# Fitting a Nanobody to the Rpo4 Subunit of an Archaeal RNA Polymerase

The target is the RNA polymerase subunit Rpo4 from Thermofilum sp.; the chain shown may be only one domain of it. In archaea, Rpo4 pairs with Rpo7 to form the stalk of the polymerase. The binder is a nanobody, numbered here sequentially along its chain rather than by an antibody scheme.

Target sequence: MAHASVSAGCPAVTYISRGLNTLPGSGGSPMKVLNERLVPLPVVARILEEESRKRELSSIEAITLEYAKKFSKFAADDAEELLNELESAGLPTEVAVQIVNVAPETEAELRTILAPLSRTFTADDIKRILSLVIKYKRKEVE

Starting nanobody: DVQLQESGGGLVQAGGSLRLSCAASGSTSFIYRMGWWRQAPGKEREFVARIGAFGNPELADSVKGRFTISIDSAENTLALQMNRLKPEDTAVYYCFAISSRVYWGQGTQVTVSS

Here is the predicted structure of the unmutated complex.
């Protein structure tokens, strides 16, 4: 049976619904539902930090912000650039966002993320994608 | 989309043990990491533990040596074994899952009496 109990929880909070994924500068009324887009966690963190200066965040929003601050491997601008390059390399947005959120370090990890695509990736494809991830990661300089 | 359901919370004496479970359902093939976060009344939220697709656990310093995180891939169930519980472990424990989105459960209460 494919269905499990759904009574448990709040649906997972994503910052993509209602247009919060778009930057304010995208127009006077950028919040059209038809234009929602997934954004990676580092970008969600930037958005939630800005919202926290205007209002109190919900428990889910606050936990999400704390998670992203603790574990993100990218500055928000670098995450956006990496997302663009992954999409330009032909990856669907959902998978590209997942790659940014997870920040895979090995070919095996990346192949796990790519497996649902039912698409053949050559060793060179995998190395290229992983190189893009490494290119944008924050340096651990401390 | 993914739905997360926590279970196993409750009241326990200090020094005791509890096992939390988090069942994931829905579009679970994209989940790459799962874990636990907690919040005690009046305190800041705190990372507890996470585990990735290859079973490499990461635990907060405050729980290392006492808590163990694991995933049962056959049942799509995340588990947190909590041993040698202290009153300071009293909190609502939230399951999370990471893919293209972040998913959070409703939370389960753990209360450790002195």
């Amino acid at each position: 049976m494919a269905h499990a109990s759904v009574s448990a929880g709040c649906p997972a909070v994503t910052y993509i619904s209602r247009g919060l994924n778009t930057l304010p500068g995208s127009g006077g009324s950028p919040m059209k539902v038809l234009n929602e887009r997934l954004v990676p966690l580092p970008v969600v963190a930037r958005i939630l930090e800005e919202e926290s200066r205007k209002r109190e965040l919900s428990s889910i929003e606050a936990i999400t912000l704390e998670y992203a601050k603790k574990f993100s491997k990218f500055a928000a601008d670098d995450a956006e650039e990496l997302l663009n390059e992954l999409e330009s390399a032909g990856l669907p947005t959902e998978v590209a966002v997942q790659i940014v959120n997870v920040a895979p370090e090995t070919e095996a990890e990346l192949r796990t993320i790519l497996a649902p695509l039912s698409r053949t990736f050559t060793a060179d494809d995998i190395k290229r994608i992983l190189s893009l991830v490494i290119k944008y990661k924050r340096k651990e300089v401390e | 989309d993914v739905q997360l359901q926590e279970s196993g919370g409750g009241l326990v004496q200090a020094g005791g043990s509890l096992r939390l479970s988090c069942a994931a359902s829905g579009s679970t093939s994209f989940i790459y990491r799962m874990g636990w976060w907690r919040q005690a009344p009046g305190k800041e939220r705190e990372f507890v533990a996470r585990i990735g697709a290859f079973g490499n656990p990461e635990l907060a310093d405050s729980v290392k040596g006492r808590f163990t995180i694991s995933i049962d891939s056959a049942e799509n169930t995340l588990a947190l074994q909590m041993n040698r519980l202290k009153p300071e472990d009293t909190a609502v424990y939230y399951c999370f899952a990471i893919s293209s989105r972040v998913y959070w459960g409703q939370g389960t209460q753990v209360t450790v009496s002195s």

Nothing here has been measured in a laboratory: the structures are computed, and each verdict rests on how a structure prediction model rates the interface.

## The site

The nanobody sits on a mostly helical face of the target. Part of that face is greasy, with Leu41, Ile63, Phe71, Val102 and Ile113. Part is polar or charged, with Glu66, Glu94, Gln98, Asn101 and Glu109. Target Tyr67 lies among these and can meet both greasy and polar partners.

Three regions of the starting nanobody share the work. Its framework residues Trp37, Arg45 and Phe47 cover the target from Ile63 to Phe71, and Arg45 forms a salt bridge with target Glu66. CDR1 and CDR2 reach toward target residues 98 to 116. CDR3 runs past target Leu41, Tyr67, Glu94 and Asn101.

## The tip of CDR2 and the CDR3 loop

Trial 1 combines Phe54Arg in CDR2 with Arg101Phe in CDR3. Predicted binding is about the same, so the parent sequence stays as it is. Phe54 rests against target Ala108 and Glu109, whereas Arg54 only grazes Ala108 and Thr112. Arg101 gives up its salt bridge with target Glu94, and Phe101 lies on Pro11 and Leu38 instead. The lost charge pairing may be roughly offset by the new greasy contact.

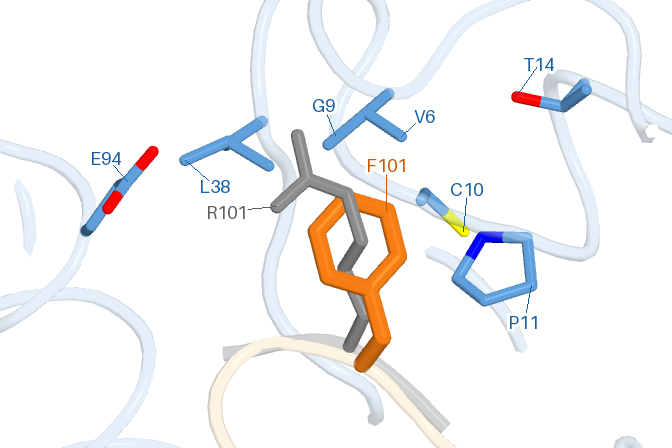
Close-up of Arg101Phe, with the old side chain in gray, the new one in orange and target residues including Pro11, Leu38 and Glu94 in blue. Throughout, dashed lines are the polar contacts of just the one model drawn; some don't hold up in repeat predictions, and the text doesn't count them.

Trial 2 changes two CDR3 residues, Phe96Tyr and Ile98Leu. The pair is expected to hurt badly, and neither mutation is kept. In the parent sequence both side chains lie against target Tyr67. The model finds no placement it trusts for the variant, so there are no new contacts to read. Both replacements are modest, and the old contacts alone do not explain so large a drop.

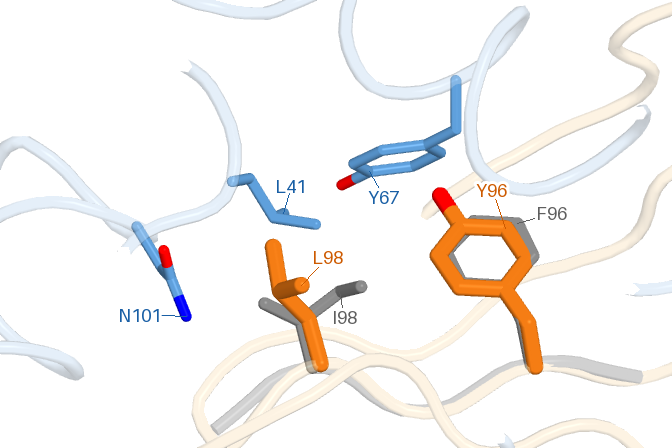
Phe96Tyr and Ile98Leu laid onto the earlier design's pose, near target Leu41, Tyr67 and Asn101.

Trial 3 tests a single CDR3 mutation, Ser100Phe. The variant ranks lower than the parent sequence, which keeps its serine. Ser100 hydrogen-bonds to target Glu94, and its backbone bonds to Asn101. Phe100 reaches Leu38 and still touches Glu94, but both hydrogen bonds are gone and the whole pose shifts. The added greasy surface probably does not repay the lost polar contacts here.

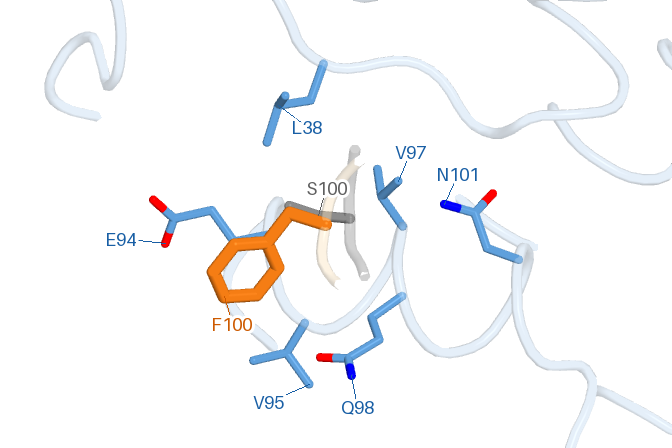
Close-up of Ser100Phe beside target Leu38, Glu94 and Asn101.

Trial 4 moves one residue back, with Ser99Ile alone. It ranks far lower, and Ser99 remains. The listed contact of Ser99 is a hydrogen bond from its backbone to target Asn101, and the model gives no reliable placement for the isoleucine version. A bulkier, nonpolar side chain may suit this polar stretch poorly, though the contacts do not prove it.

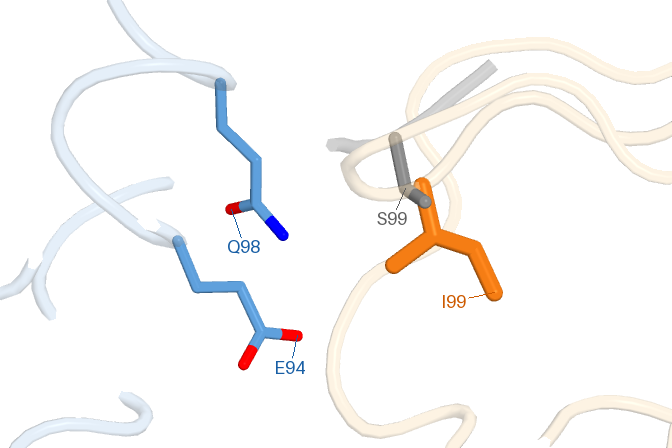
Close-up of Ser99Ile near target Glu94 and Gln98.

Trial 5 returns to position 96 with Phe96Ile on its own. This single mutation is expected to hurt badly, so the phenylalanine stays. Phe96 lies against target Tyr67, and the model cannot settle the isoleucine variant there. Isoleucine is greasy too, so the likely loss is the flat aromatic ring facing the target's tyrosine.

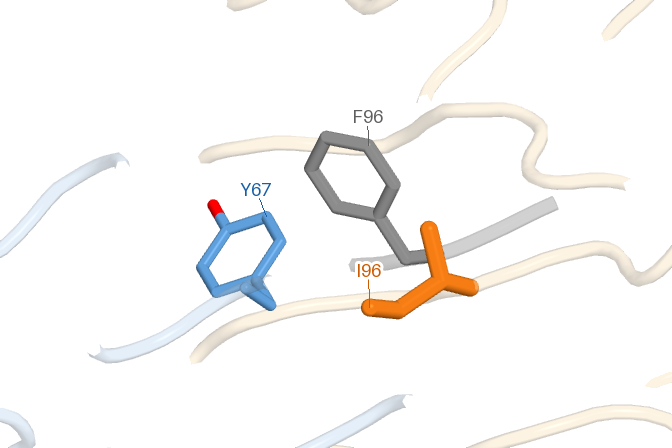
Close-up of Phe96Ile facing target Tyr67.

## CDR1 together with CDR3

Trial 6 joins Phe30Ile in CDR1 to Ser99Asn in CDR3. Predicted binding is stronger, and both mutations enter the parent sequence. Ile30 keeps its contact with target Pro116 but loses the backbone hydrogen bond to Gln98, while Asn99 keeps the backbone bond to Asn101. Tyr32 also lets go of target Glu109. These contacts show losses rather than gains, so they do not explain the improvement, and the two mutations cannot be credited separately.

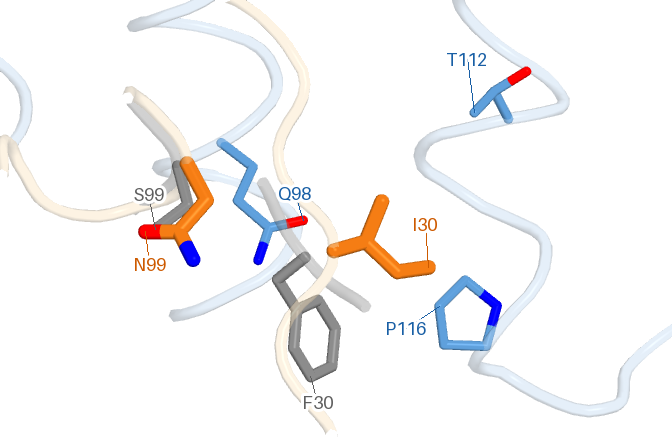
Close-up of Phe30Ile and Ser99Asn, with target Gln98, Thr112 and Pro116.

Trial 7 pairs Phe96Ile with Val102Met, both in CDR3. The variant ranks far lower than the new parent sequence, and neither change is retained. Phe96 covers target Tyr67 and Val102 touches Leu41, but no dependable pose emerges for the variant. Losing the ring at position 96 may be enough, as that mutation also fails alone in the starting design; the share of Met102 stays unknown.

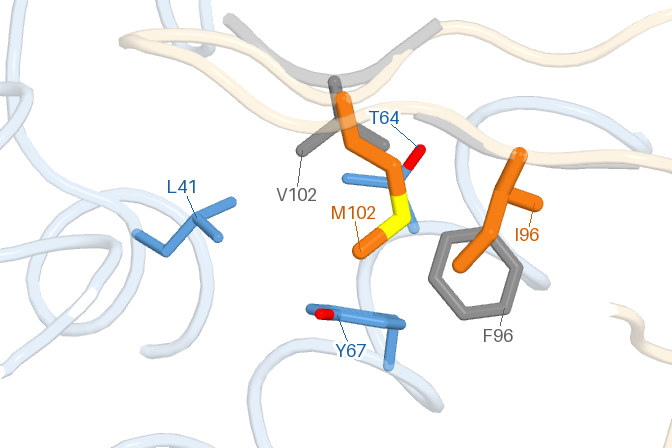
Phe96Ile and Val102Met laid onto the earlier design's pose, near target Leu41, Thr64 and Tyr67.

Trial 8 makes three mutations: Tyr32Phe and Arg33Tyr in CDR1, and Phe96Gln in CDR3. Together they are expected to hurt badly, and all three are dropped. Tyr32 hydrogen-bonds to target Gln98 and touches Val102, Thr112 and Ile113. The side chain of Arg33 bonds to the backbone of Val102, and Phe96 covers Tyr67. The variant has no trustworthy placement. It removes a hydroxyl, a positive charge and an aromatic ring at once, and any of these could matter.

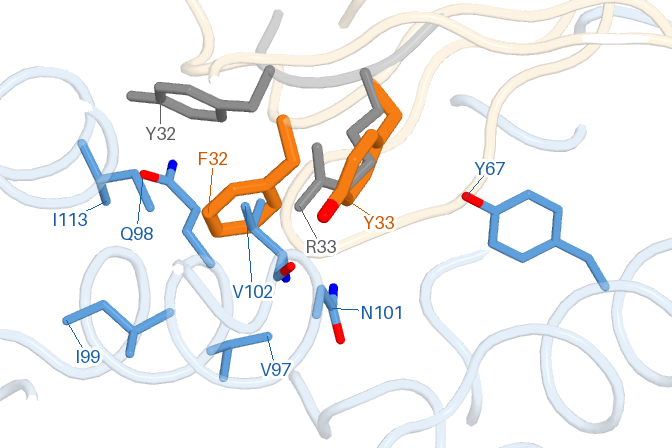
Tyr32Phe and Arg33Tyr laid onto the earlier design's pose, near target Gln98, Val102 and Ile113.

Trial 9 changes only Tyr32, to serine. Tyr32Ser ranks higher, and the serine is carried forward. It keeps the hydrogen bond to target Gln98 and the contact with Val102, but gives up Thr112 and Ile113. Meanwhile the backbone of Ile30 now hydrogen-bonds to Gln98. Keeping a polar group while regaining that bond may outweigh the lost surface, though the contacts do not fully account for the gain.

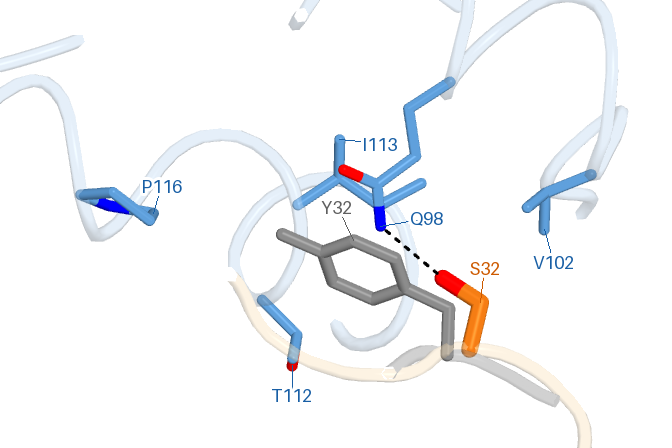
Close-up of Tyr32Ser beside target Gln98, Val102, Thr112 and Ile113.

## The middle of CDR3

Trial 10 is Ser100Leu alone. Predicted binding is far weaker, so Ser100 holds its place. Leu100 still touches target Glu94, Val97 and Gln98, as the serine does, but the hydrogen bonds to Glu94 and Asn101 are lost. The pose shifts as well: Ile30 loses its backbone bond to Gln98, and Arg50 ends up near target Lys73, which carries the same charge. A greasy side chain that costs this many polar contacts is a plausible cause.

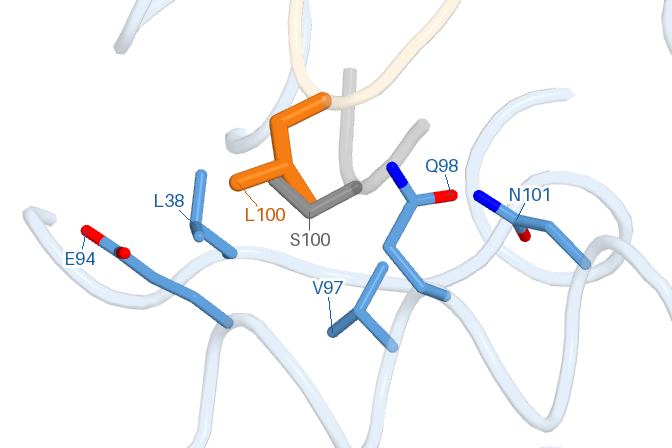
Close-up of Ser100Leu with target Glu94, Gln98 and Asn101.

Trial 11 brings three CDR3 mutations together: Ile98Val, Ser100Phe and Val102Leu. The combination ranks higher, and all three join the parent sequence. Val98 stays on target Tyr67, and Leu102 extends from Leu41 to Thr64 and Tyr67. Phe100 adds Leu38 to its contacts and, unlike in Trial 3, retains the backbone hydrogen bond to Asn101. The serine's bond to Glu94 and the salt bridge from Arg101 both disappear. Wider greasy contact probably compensates, but the trial does not show which mutation matters most.

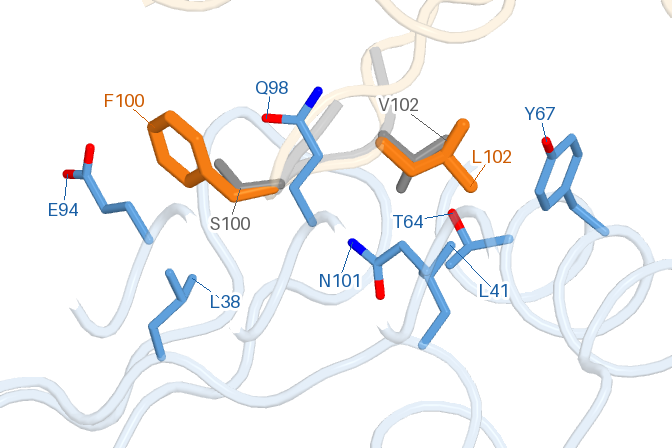
Close-up of Ser100Phe and Val102Leu among target Leu38, Leu41, Tyr67 and Asn101.

Trial 12 trims two neighbors, Asn99Ala and Phe100Gly. The variant is expected to hurt badly, and the parent sequence is unchanged. Ala99 and Gly100 merely graze the target, and the backbone bonds to Asn101 from both positions are gone. Phe100 had covered Leu38, Glu94, Val97 and Gln98, and glycine has no side chain to replace it. That loss of surface likely weighs heavily, though the pair was tested only together.

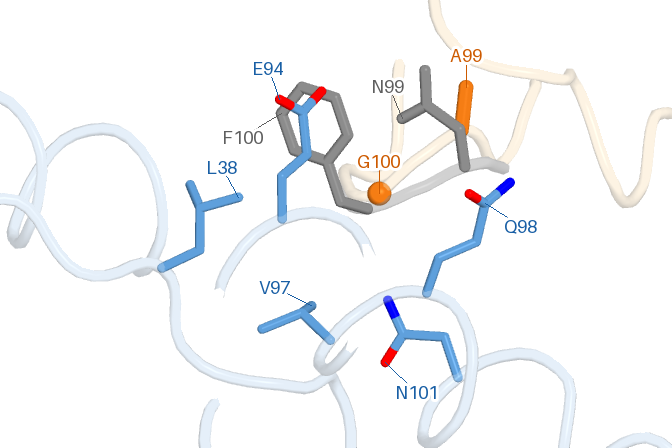
Close-up of Asn99Ala and Phe100Gly with target Leu38, Glu94 and Asn101.

Trial 13 combines Phe96Ala, Val98Leu and Phe100Leu. It ranks far lower, and none of the three is adopted. Ala96 hardly meets target Tyr67, while Leu98 still rests on it. Leu100 holds Leu38, Glu94 and Gln98 but loses Val97 and the backbone bond to Asn101. The pose shifts, again bringing Arg50 close to Lys73. Two aromatic rings vanish together, which probably contributes.

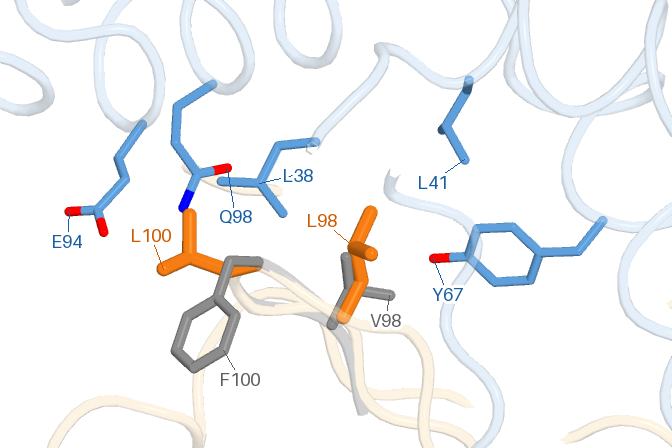
Val98Leu and Phe100Leu in the new pose, with the old binder laid onto it, near target Leu38, Tyr67 and Glu94.

## The end of CDR3 and its partners

Trial 14 pairs Ile30Met in CDR1 with Leu102Glu in CDR3. Predicted binding is far weaker, and both residues revert. Ile30 touches target Thr112 and Pro116, and Leu102 lies on Leu41, Thr64 and Tyr67. No pose for the variant can be trusted. A negative charge in the largely greasy spot around Leu41 is a likely problem, though the methionine may contribute.

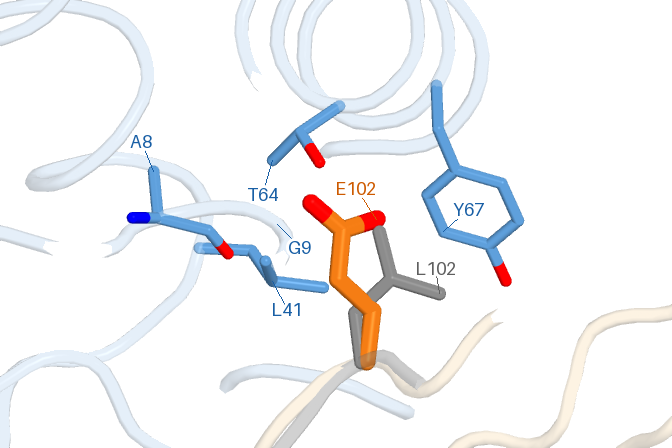
Leu102Glu laid onto the earlier design's pose, near target Leu41, Thr64 and Tyr67.

Trial 15 tests Arg50Asn in CDR2 with Leu102Ile in CDR3. The pair ranks lower, and the parent sequence keeps its arginine and leucine. Arg50 hydrogen-bonds to target Tyr67 and rests on Phe71, whereas Asn50 scarcely reaches Phe71. Ile102 keeps Leu41 and Tyr67 but loses Thr64. Arg45 also loses its salt bridge with Glu66. The shorter, uncharged side chain at position 50 may explain part of this, but the two mutations are not separated.

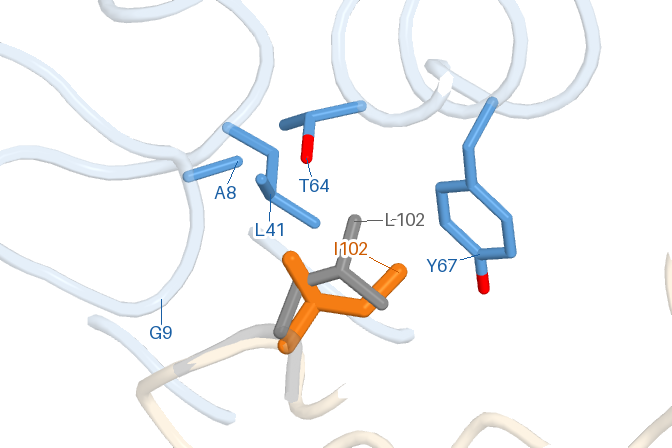
Close-up of Leu102Ile with target Leu41, Thr64 and Tyr67.

Trial 16 makes three mutations: Thr28Asp and Arg33Gln in CDR1, and Asn99Ala in CDR3. They are expected to hurt badly as a group, and none is kept. Arg33 forms a salt bridge with target Glu109, which uncharged Gln33 cannot make. Asp28 finds no lasting contact. Ala99 keeps its backbone bond to Asn101, yet Arg50 loses its hydrogen bond to Tyr67. The missing salt bridge is a reasonable suspect, not a proven one.

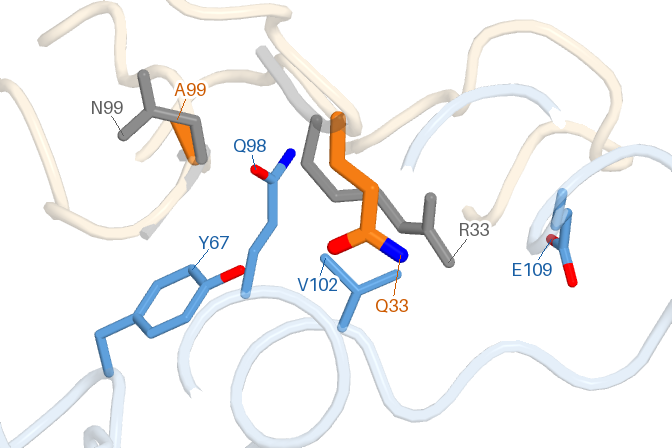
Close-up of Arg33Gln and Asn99Ala with target Tyr67, Val102 and Glu109.

Trial 17 changes Phe100Glu and Leu102Tyr, both in CDR3. The variant ranks far lower, so Phe100 and Leu102 remain. Their contacts with target Leu38, Glu94, Leu41 and Tyr67 have no reliable counterpart in the new model. Glu100 would place a negative charge where Phe100 meets the negative Glu94, a probable source of repulsion. The effect of Tyr102 cannot be isolated.

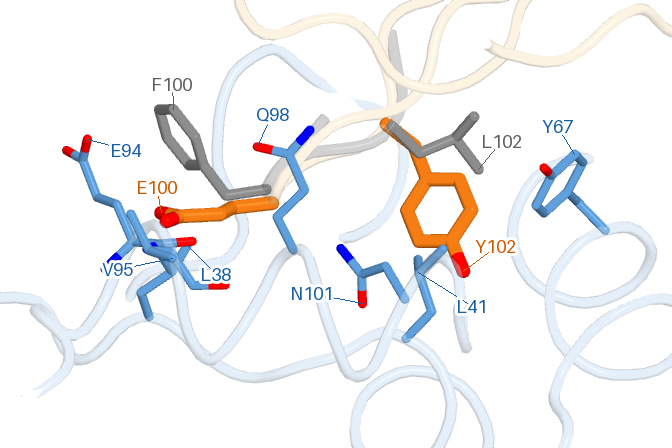
Phe100Glu and Leu102Tyr laid onto the earlier design's pose, near target Leu38, Leu41 and Glu94.

Trial 18 pairs Val98Asp with Leu102Thr. Predicted binding is far weaker, and the parent sequence stands. Val98 rests on target Tyr67 and Leu102 on Leu41, Thr64 and Tyr67, but the variant yields no dependable pose. Both mutations swap a greasy side chain for a polar one on a mainly greasy patch, which likely costs favorable contact.

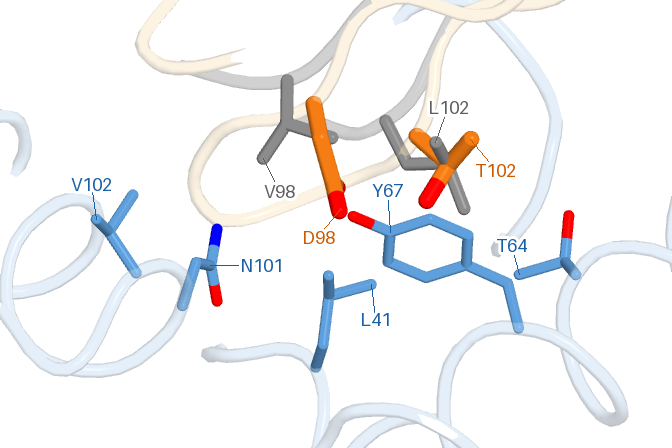
Val98Asp and Leu102Thr laid onto the earlier design's pose, near target Leu41, Thr64 and Tyr67.

## The complete design

The best design overall is the parent sequence left by Trial 11. It carries Phe30Ile, Tyr32Ser, Ile98Val, Ser99Asn, Ser100Phe and Val102Leu, and is predicted to rank far higher than the starting nanobody.

Final nanobody: DVQLQESGGGLVQAGGSLRLSCAASGSTSIISRMGWWRQAPGKEREFVARIGAFGNPELADSVKGRFTISIDSAENTLALQMNRLKPEDTAVYYCFAVNFRLYWGQGTQVTVSS

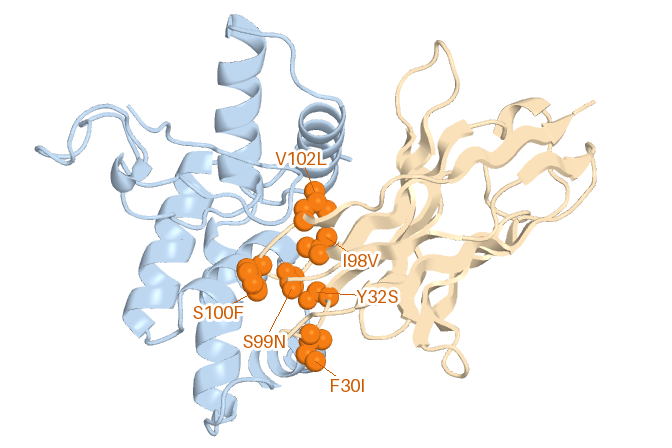
The whole final complex, with the target in pale blue, the binder in pale orange and the side chains that differ from the start as orange spheres.

## What this target wants from a binder

The predictions favor a greasy CDR3 anchored on target Tyr67 and Leu41. Binder position 96 asks for phenylalanine: isoleucine alone ranks far lower, and tyrosine, glutamine and alanine fail in combinations. Position 98 accepts isoleucine or valine, while leucine and aspartate appear only in losing combinations. At position 102, leucine belongs to a winning set. Methionine, isoleucine, tyrosine, threonine and glutamate all rank lower, though always with a partner mutation.

Position 99 appears to favor a polar side chain. Serine and asparagine both serve, isoleucine alone hurts badly, and alanine remains unresolved. Position 100 depends on its surroundings. Phenylalanine hurts alone in the starting design but belongs to the winning set of Trial 11, where its backbone still bonds to target Asn101. Leucine, glycine and glutamate do not succeed there.

In CDR1, serine at position 32 is the clearest single gain, keeping a hydrogen bond to target Gln98. Isoleucine at position 30 is favored only alongside Asn99. Arginines at positions 33, 45 and 50 pair with target Glu109, Glu66 and Tyr67. They look worth keeping, though 33 and 50 were changed only in company and 45 never was. Positions 54 and 101 seem more forgiving, since changing both together makes little difference.

What to avoid, on these predictions, is a negative charge near target Glu94 or in the greasy patch around Leu41 and Tyr67, the loss of the ring at position 96, and any CDR3 change that costs the backbone bonds to Asn101.